# Designing a minibinder against an Alteromonadales orphan protein

Target, an orphan protein from Alteromonadales (possibly a single domain of it): MLVAHYIDAALNVAKNFEQLDNPLLQEYYLRRTHHEIINKMCDPLTHNAIRKQCLHQLHKPLLALKRFYISHNSRAKFLLLEREARILSHEFNPF

Starting binder, 81 residues: SDEEIEEFMKLIKKFLKKLQEKDEEFSKLNNLPASADVSLDETEKAFEKALEKYAKGSKDGDKLIKLHKNMKKKGKEALSN

Predicted starting complex, target first:
């Protein structure tokens, strides 16, 4: 629950910057959110329940990043992030 | 919290245009396409430097800077429990 609430709140910040037409900060908040989830999912010191929640929520920032990068003609940047997430979620699967 | 995010967005709207127009590095990054290879750290440093230079010193600007730092700190705490 706490992980999901944090993710939703952070993505809401990015959505606000989309409305303000500031793609730099929109990208920043999207990528920061994604990076934080990935880091916690891959951290062996993180409680396993948190790691499971990170894995369950990982699709949310990825979908937002997909929409952002495709709409800004930057699909290659999204494909790199998706590939990294796929590899790490397999390597550090807490299930 | 939702309240902190709402206040942050209220205050950022007051300063964002000034930051984009006045700070050379932040303006440069804002004009780059999304395809440009700009790191999270580079964007964060430029944003924070612009806040220190053009927002710090006013009541609203000081509050904005504090909210930014608190939101970063709380993100780490939310994922640590």
């Amino acid at each position: 629950m706490l992980v999901a609430h944090y993710i939703d709140a952070a993505l809401n910040v990015a959505k606000n910057f989309e409305q303000l037409d500031n793609p730099l900060l929109q990208e920043y908040y999207l990528r920061r959110t994604h990076h934080e989830i990935i880091n916690k999912m891959c951290d062996p010191l993180t409680h396993n329940a948190i790691r499971k929640q990170c894995l369950h929520q990982l699709h949310k920032p990825l979908l937002a990043l997909k929409r952002f990068y495709i709409s800004h003609n930057s699909r290659a940047k999204f494909l790199l992030l998706e590939r990294e997430a796929r590899i790490l979620s397999h390597e550090f699967n807490p299930f | 919290s939702d309240e902190e995010i709402e206040e942050f967005m209220k205050l950022i709207k007051k300063f964002l245009k000034k930051l984009q127009e006045k700070d050379e590095e932040f303006s440069k990054l804002n004009n780059l396409p999304a395809s440009a290879d700009v790191s999270l750290d580079e964007t964060e440093k430029a944003f924070e430097k612009a806040l220190e230079k053009y927002a710090k010193g006013s009541k609203d600007g000081d509050k904005l800077i504090k909210l930014h730092k608190n939101m970063k700190k709380k993100g780490k705490e939310a994922l640590s429990n």

The site was mostly helical. Binder helix 1 lay along target Ala9, Val13, Phe17 and Leu20, while helices 2 and 3 covered target Leu24, Leu25 and Tyr28. The loop between those two helices reached target Phe68 and His72, and the binder's tail sat near target Tyr6 and Lys40. Every structure and binding outcome here came from computation, not measurement.

Each variant was made from, and compared with, the working design, meaning the best one so far.

## 1. V38I

Binder loop residue Val38 hydrogen-bonded through its backbone to target Arg31. With V38I, the binder was predicted to bind about as well as before. Isoleucine kept the bond, which presumably depended little on an extra side-chain carbon. The working design stayed unchanged.

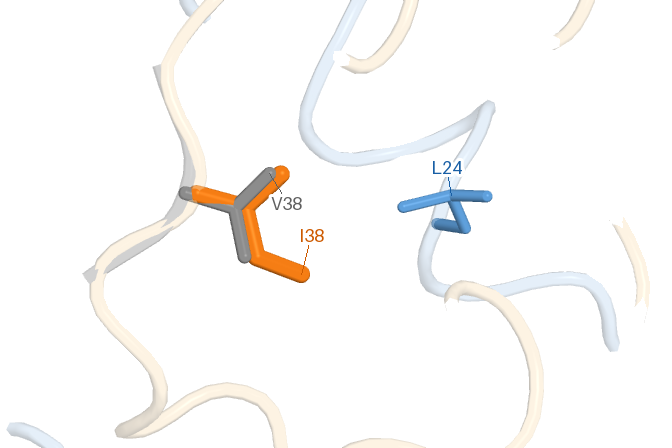
V38I near target Leu24, with the old side chain gray, the new one orange and the target blue. Here and below, any dashes link polar atoms that lie close in one sampled model; only those that persist from model to model count as bonds in the text.

## 2. M9E

Met9, in binder helix 1, rested against target Asn16 and Phe17. Once M9E was introduced, the binder became weaker in the prediction. Glutamate kept Asn16 but lost Phe17, and binder Val38 lost its backbone bond, although binder Phe8 and Met71 reached target Val13. A carboxylate probably suited the aromatic ring less well than methionine, which was retained.

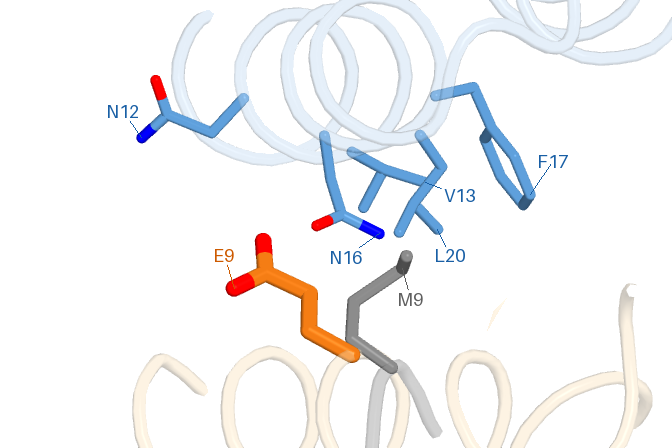
M9E with target Val13, Asn16 and Phe17.

## 3. L79V

Leu79, in the binder's tail, touched target Val3, Tyr6, Glu36 and Lys40. With L79V, predicted binding stayed put. Valine held on to Lys40 alone, suggesting that leucine's wider reach brought little net benefit. The substitution was not adopted.

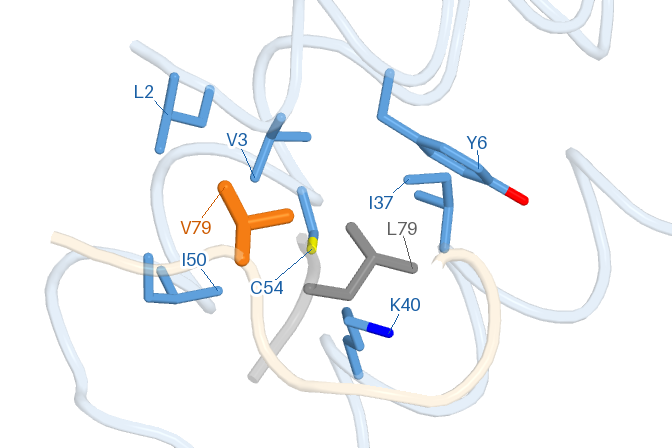
L79V with target Val3, Tyr6, Lys40 and Ile50.

## 4. Q20E

Q20E replaced a glutamine in binder helix 1 that only grazed target Asn22. Predicted affinity was maintained. Glu20 hydrogen-bonded to Asn22, while binder Asn30 moved its own bond from Asn22 to the backbone of target Leu24, and binder Ala34 met target Tyr69. The polar changes may have amounted to an even trade, and Gln20 stayed.

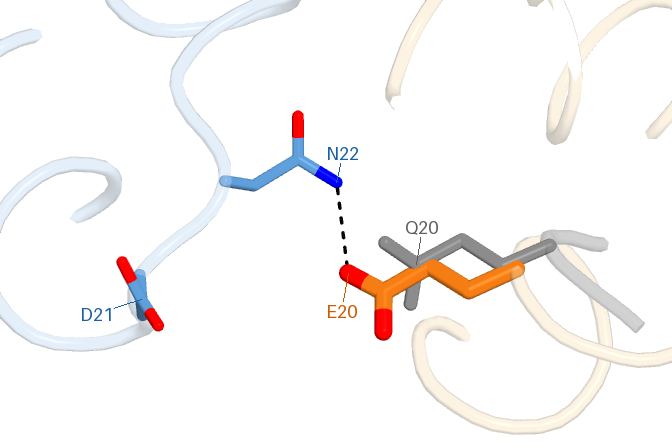
Q20E with target Asp21 and Asn22.

## 5. F47W

Phe47, in binder helix 3, leaned on target Leu25. With F47W, the modelled binder ended up binding worse. Tryptophan kept Leu25, touched target Tyr28 and hydrogen-bonded to target Tyr29, so the contacts did not explain the loss. The larger ring may have fitted awkwardly, and Phe47 was kept.

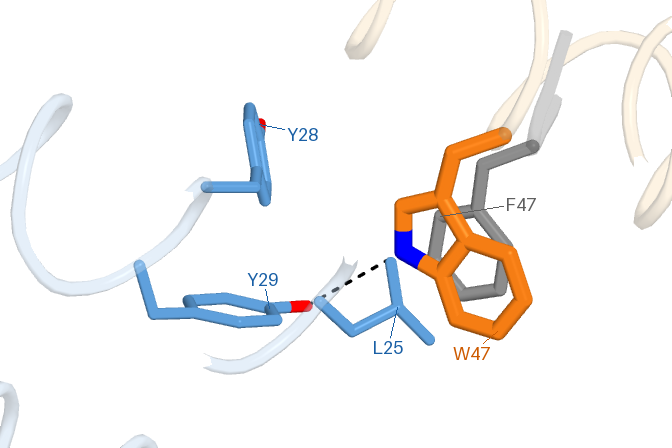
F47W with target Leu25, Tyr28 and Tyr29.

## 6. L16G

Leu16, in binder helix 1, nestled against target Phe17, Leu20 and Asn22. Once L16G was introduced, the binder was predicted to be far weaker. Glycine made no lasting contact, and binder Asn30 and Val38 lost their hydrogen bonds to the target, though binder Asn81 met target His47. The substitution probably both uncovered a hydrophobic patch and loosened the helix, and it was discarded.

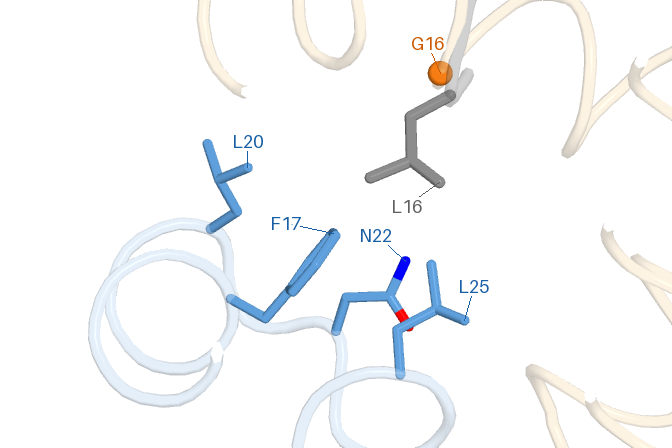
L16G with target Phe17, Leu20, Asn22 and Leu25.

## 7. M9R

M9R replaced the binder methionine lying against target Asn16 and Phe17. Computed binding went down. Like glutamate, arginine kept Asn16 and lost Phe17, and the backbone bond from binder Val38 disappeared. Gains elsewhere, including a hydrogen bond from binder His68 to target Tyr29, did not compensate. Since both charges fared worse, lost nonpolar contact seemed the likely cause, and Met9 remained.

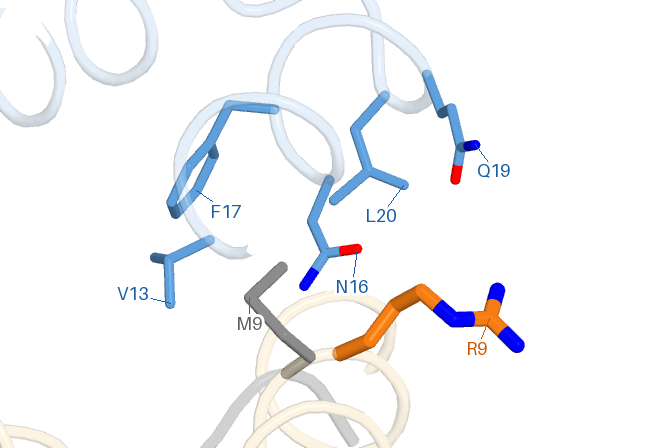
M9R with target Asn16, Phe17 and Gln19.

## 8. A34V

Binder loop residue Ala34 touched target Phe68 and His72, and its backbone hydrogen-bonded to target Lys77. With A34V, predicted affinity improved. Valine preserved all of this and added target Tyr69, probably because its branched side chain filled the aromatic cluster more fully. This variant became the working design.

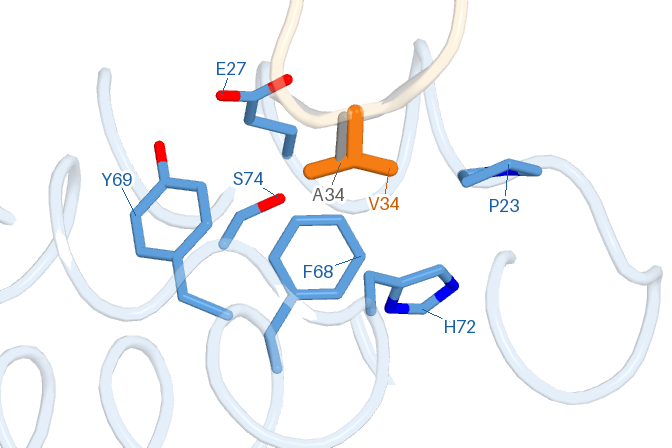
A34V with target Phe68, Tyr69 and His72.

## 9. M9E

In the Val34 background, binder Met9 still contacted target Asn16 and Phe17. As for M9E here, the binder was predicted to bind worse. Glutamate again gave up Phe17, and binder Phe8 shifted from target Tyr29 to Val13. Despite new contacts from binder His68 and Met71, the repeat suggested that covering Phe17 mattered, and the substitution was dropped.

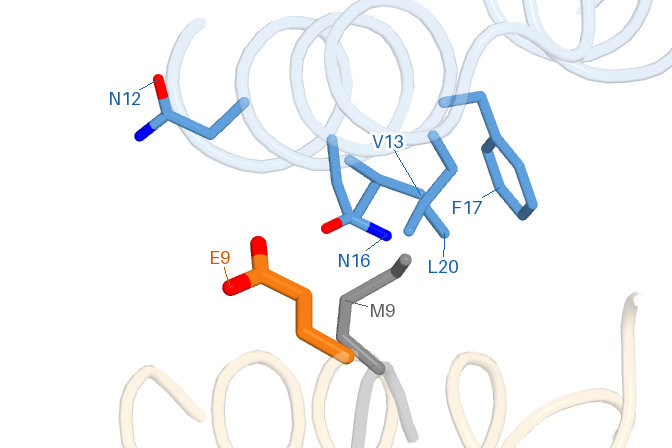
M9E with target Asn16, Phe17 and Leu20.

## 10. N30S

Asn30, in binder helix 2, hydrogen-bonded to target Asn22 and lay against target Leu24. Once N30S was introduced, the modelled binder became neither tighter nor weaker. Serine lost the bond and merely brushed Leu24, implying that these contacts contributed little. The working design kept Asn30.

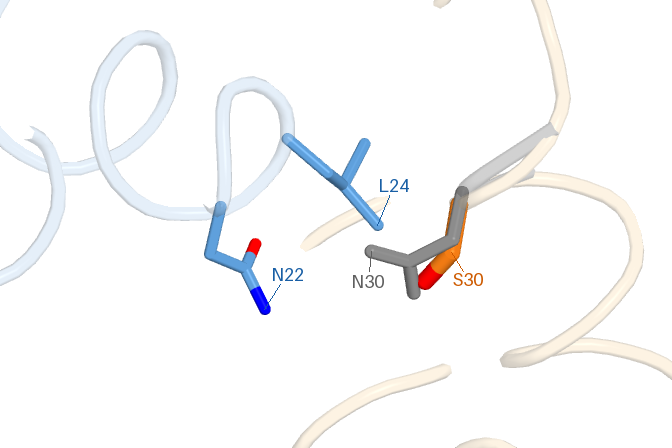
N30S with target Asn22 and Leu24.

## 11. I5L

Ile5, in binder helix 1, sat on target Ala9 and Val13. With I5L, computed binding held steady. Leucine kept both and added target Asn12, but as an isomer of isoleucine it probably buried a similar surface. It was not carried forward.

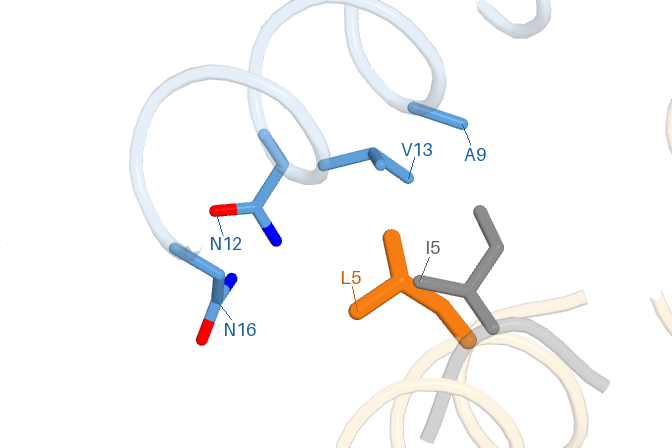
I5L with target Ala9, Asn12 and Val13.

## 12. N81S

N81S changed the binder's last residue, which had only glancing contact with target Leu2. Expected affinity was maintained. Serine skimmed target Leu2 and Ile50, apparently too lightly to matter, and Asn81 stayed.

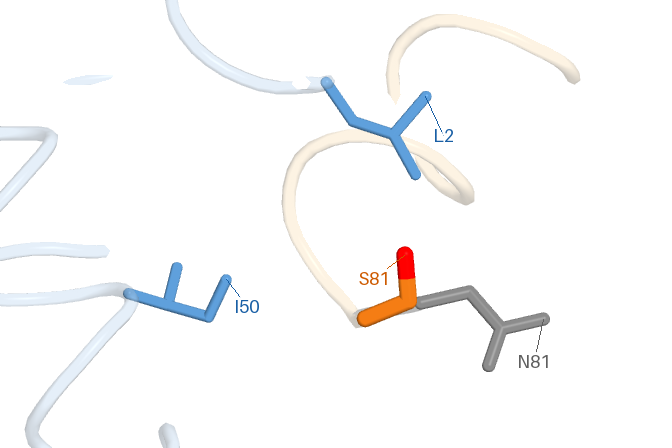
N81S with target Leu2 and Ile50.

## 13. L79V

Binder Leu79 now touched target Val3, Glu36 and Lys40. With L79V in this background, the binder ended up with about the same predicted binding. Valine contacted target Tyr6 and Lys40, again suggesting that leucine's particular contacts were dispensable. The working design was unchanged.

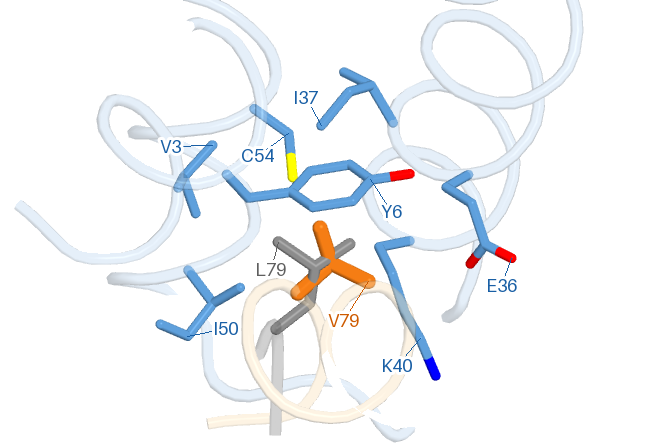
L79V with target Val3, Tyr6, Glu36 and Lys40.

## 14. L79A

Binder Leu79 still lay against target Val3, Glu36 and Lys40. Once L79A was introduced, the binder became tighter in the prediction. Alanine touched target Lys40 and Ile50, binder His68 hydrogen-bonded to target Tyr29, and binder Met71 met target Val13 and Tyr29. The small side chain may have let helix 4 settle in a way that leucine and valine did not. L79A joined A34V in the working design.

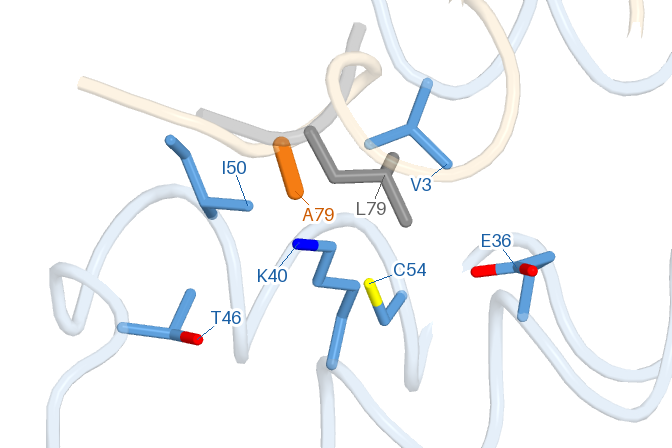
L79A with target Val3, Glu36, Lys40 and Ile50.

## 15. N30D

Binder Asn30 hydrogen-bonded to target Asn22 and touched target Leu24. With N30D, modelled binding stayed put. Aspartate kept both interactions, while binder His68 gained target Tyr28 and binder Met71 lost target Val13. Together with N30S, this suggested a position tolerant of small polar residues. The substitution was not adopted.

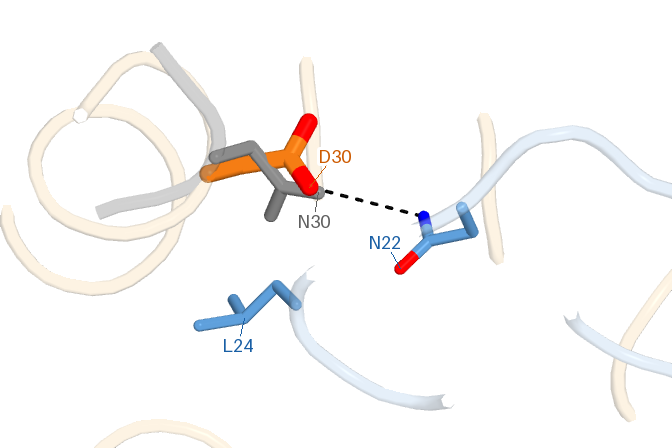
N30D with target Asn22 and Leu24.

## 16. I5F

I5F replaced the isoleucine of binder helix 1 that rested on target Ala9 and Val13. Predicted affinity improved. Phenylalanine kept both and extended to target Met1, Tyr6 and Ala10. Binder Asp2, Met9 and Leu16 picked up target Met1, Val13 and Phe17, respectively, while binder Val38 and His68 lost their hydrogen bonds and Met71 left Val13. The ring probably spanned a nonpolar surface that isoleucine and leucine only partly covered. I5F was kept.

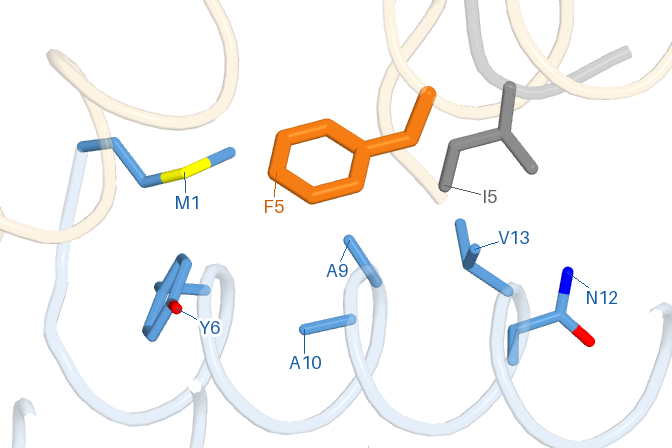
I5F with target Met1, Tyr6, Ala9, Ala10 and Val13.

## The final design

The best design was A34V+L79A+I5F. It was predicted to bind far better than the starting binder, with a confidently modelled interface.

Final sequence: SDEEFEEFMKLIKKFLKKLQEKDEEFSKLNNLPVSADVSLDETEKAFEKALEKYAKGSKDGDKLIKLHKNMKKKGKEAASN

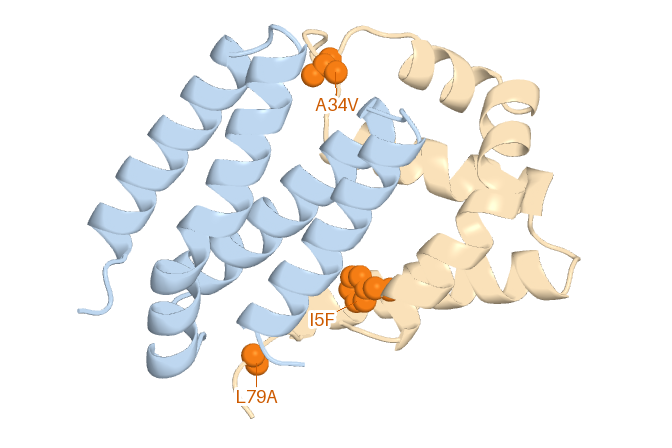
The final complex, with the target pale blue, the binder pale orange and the side chains changed by A34V+L79A+I5F as orange spheres.

## What this target wants

The predictions favored a nonpolar face on binder helix 1: an aromatic ring at position 5 beside target Tyr6, methionine at 9 against target Phe17, and leucine at 16 against target Phe17 and Leu20. They also favored valine at binder position 34, among target Phe68, Tyr69 and His72, and a small alanine at 79.

Binder Phe8, Ile12, Phe26 and Leu40 supplied further hydrophobic contact, and binder Asp41 and Glu44 formed salt bridges with target Arg32, though none of these was varied. Conservative substitutions at binder positions 20, 30, 38 and 81 made little difference. The predictions argued against either charge at position 9, tryptophan in place of Phe47 and, above all, glycine at 16.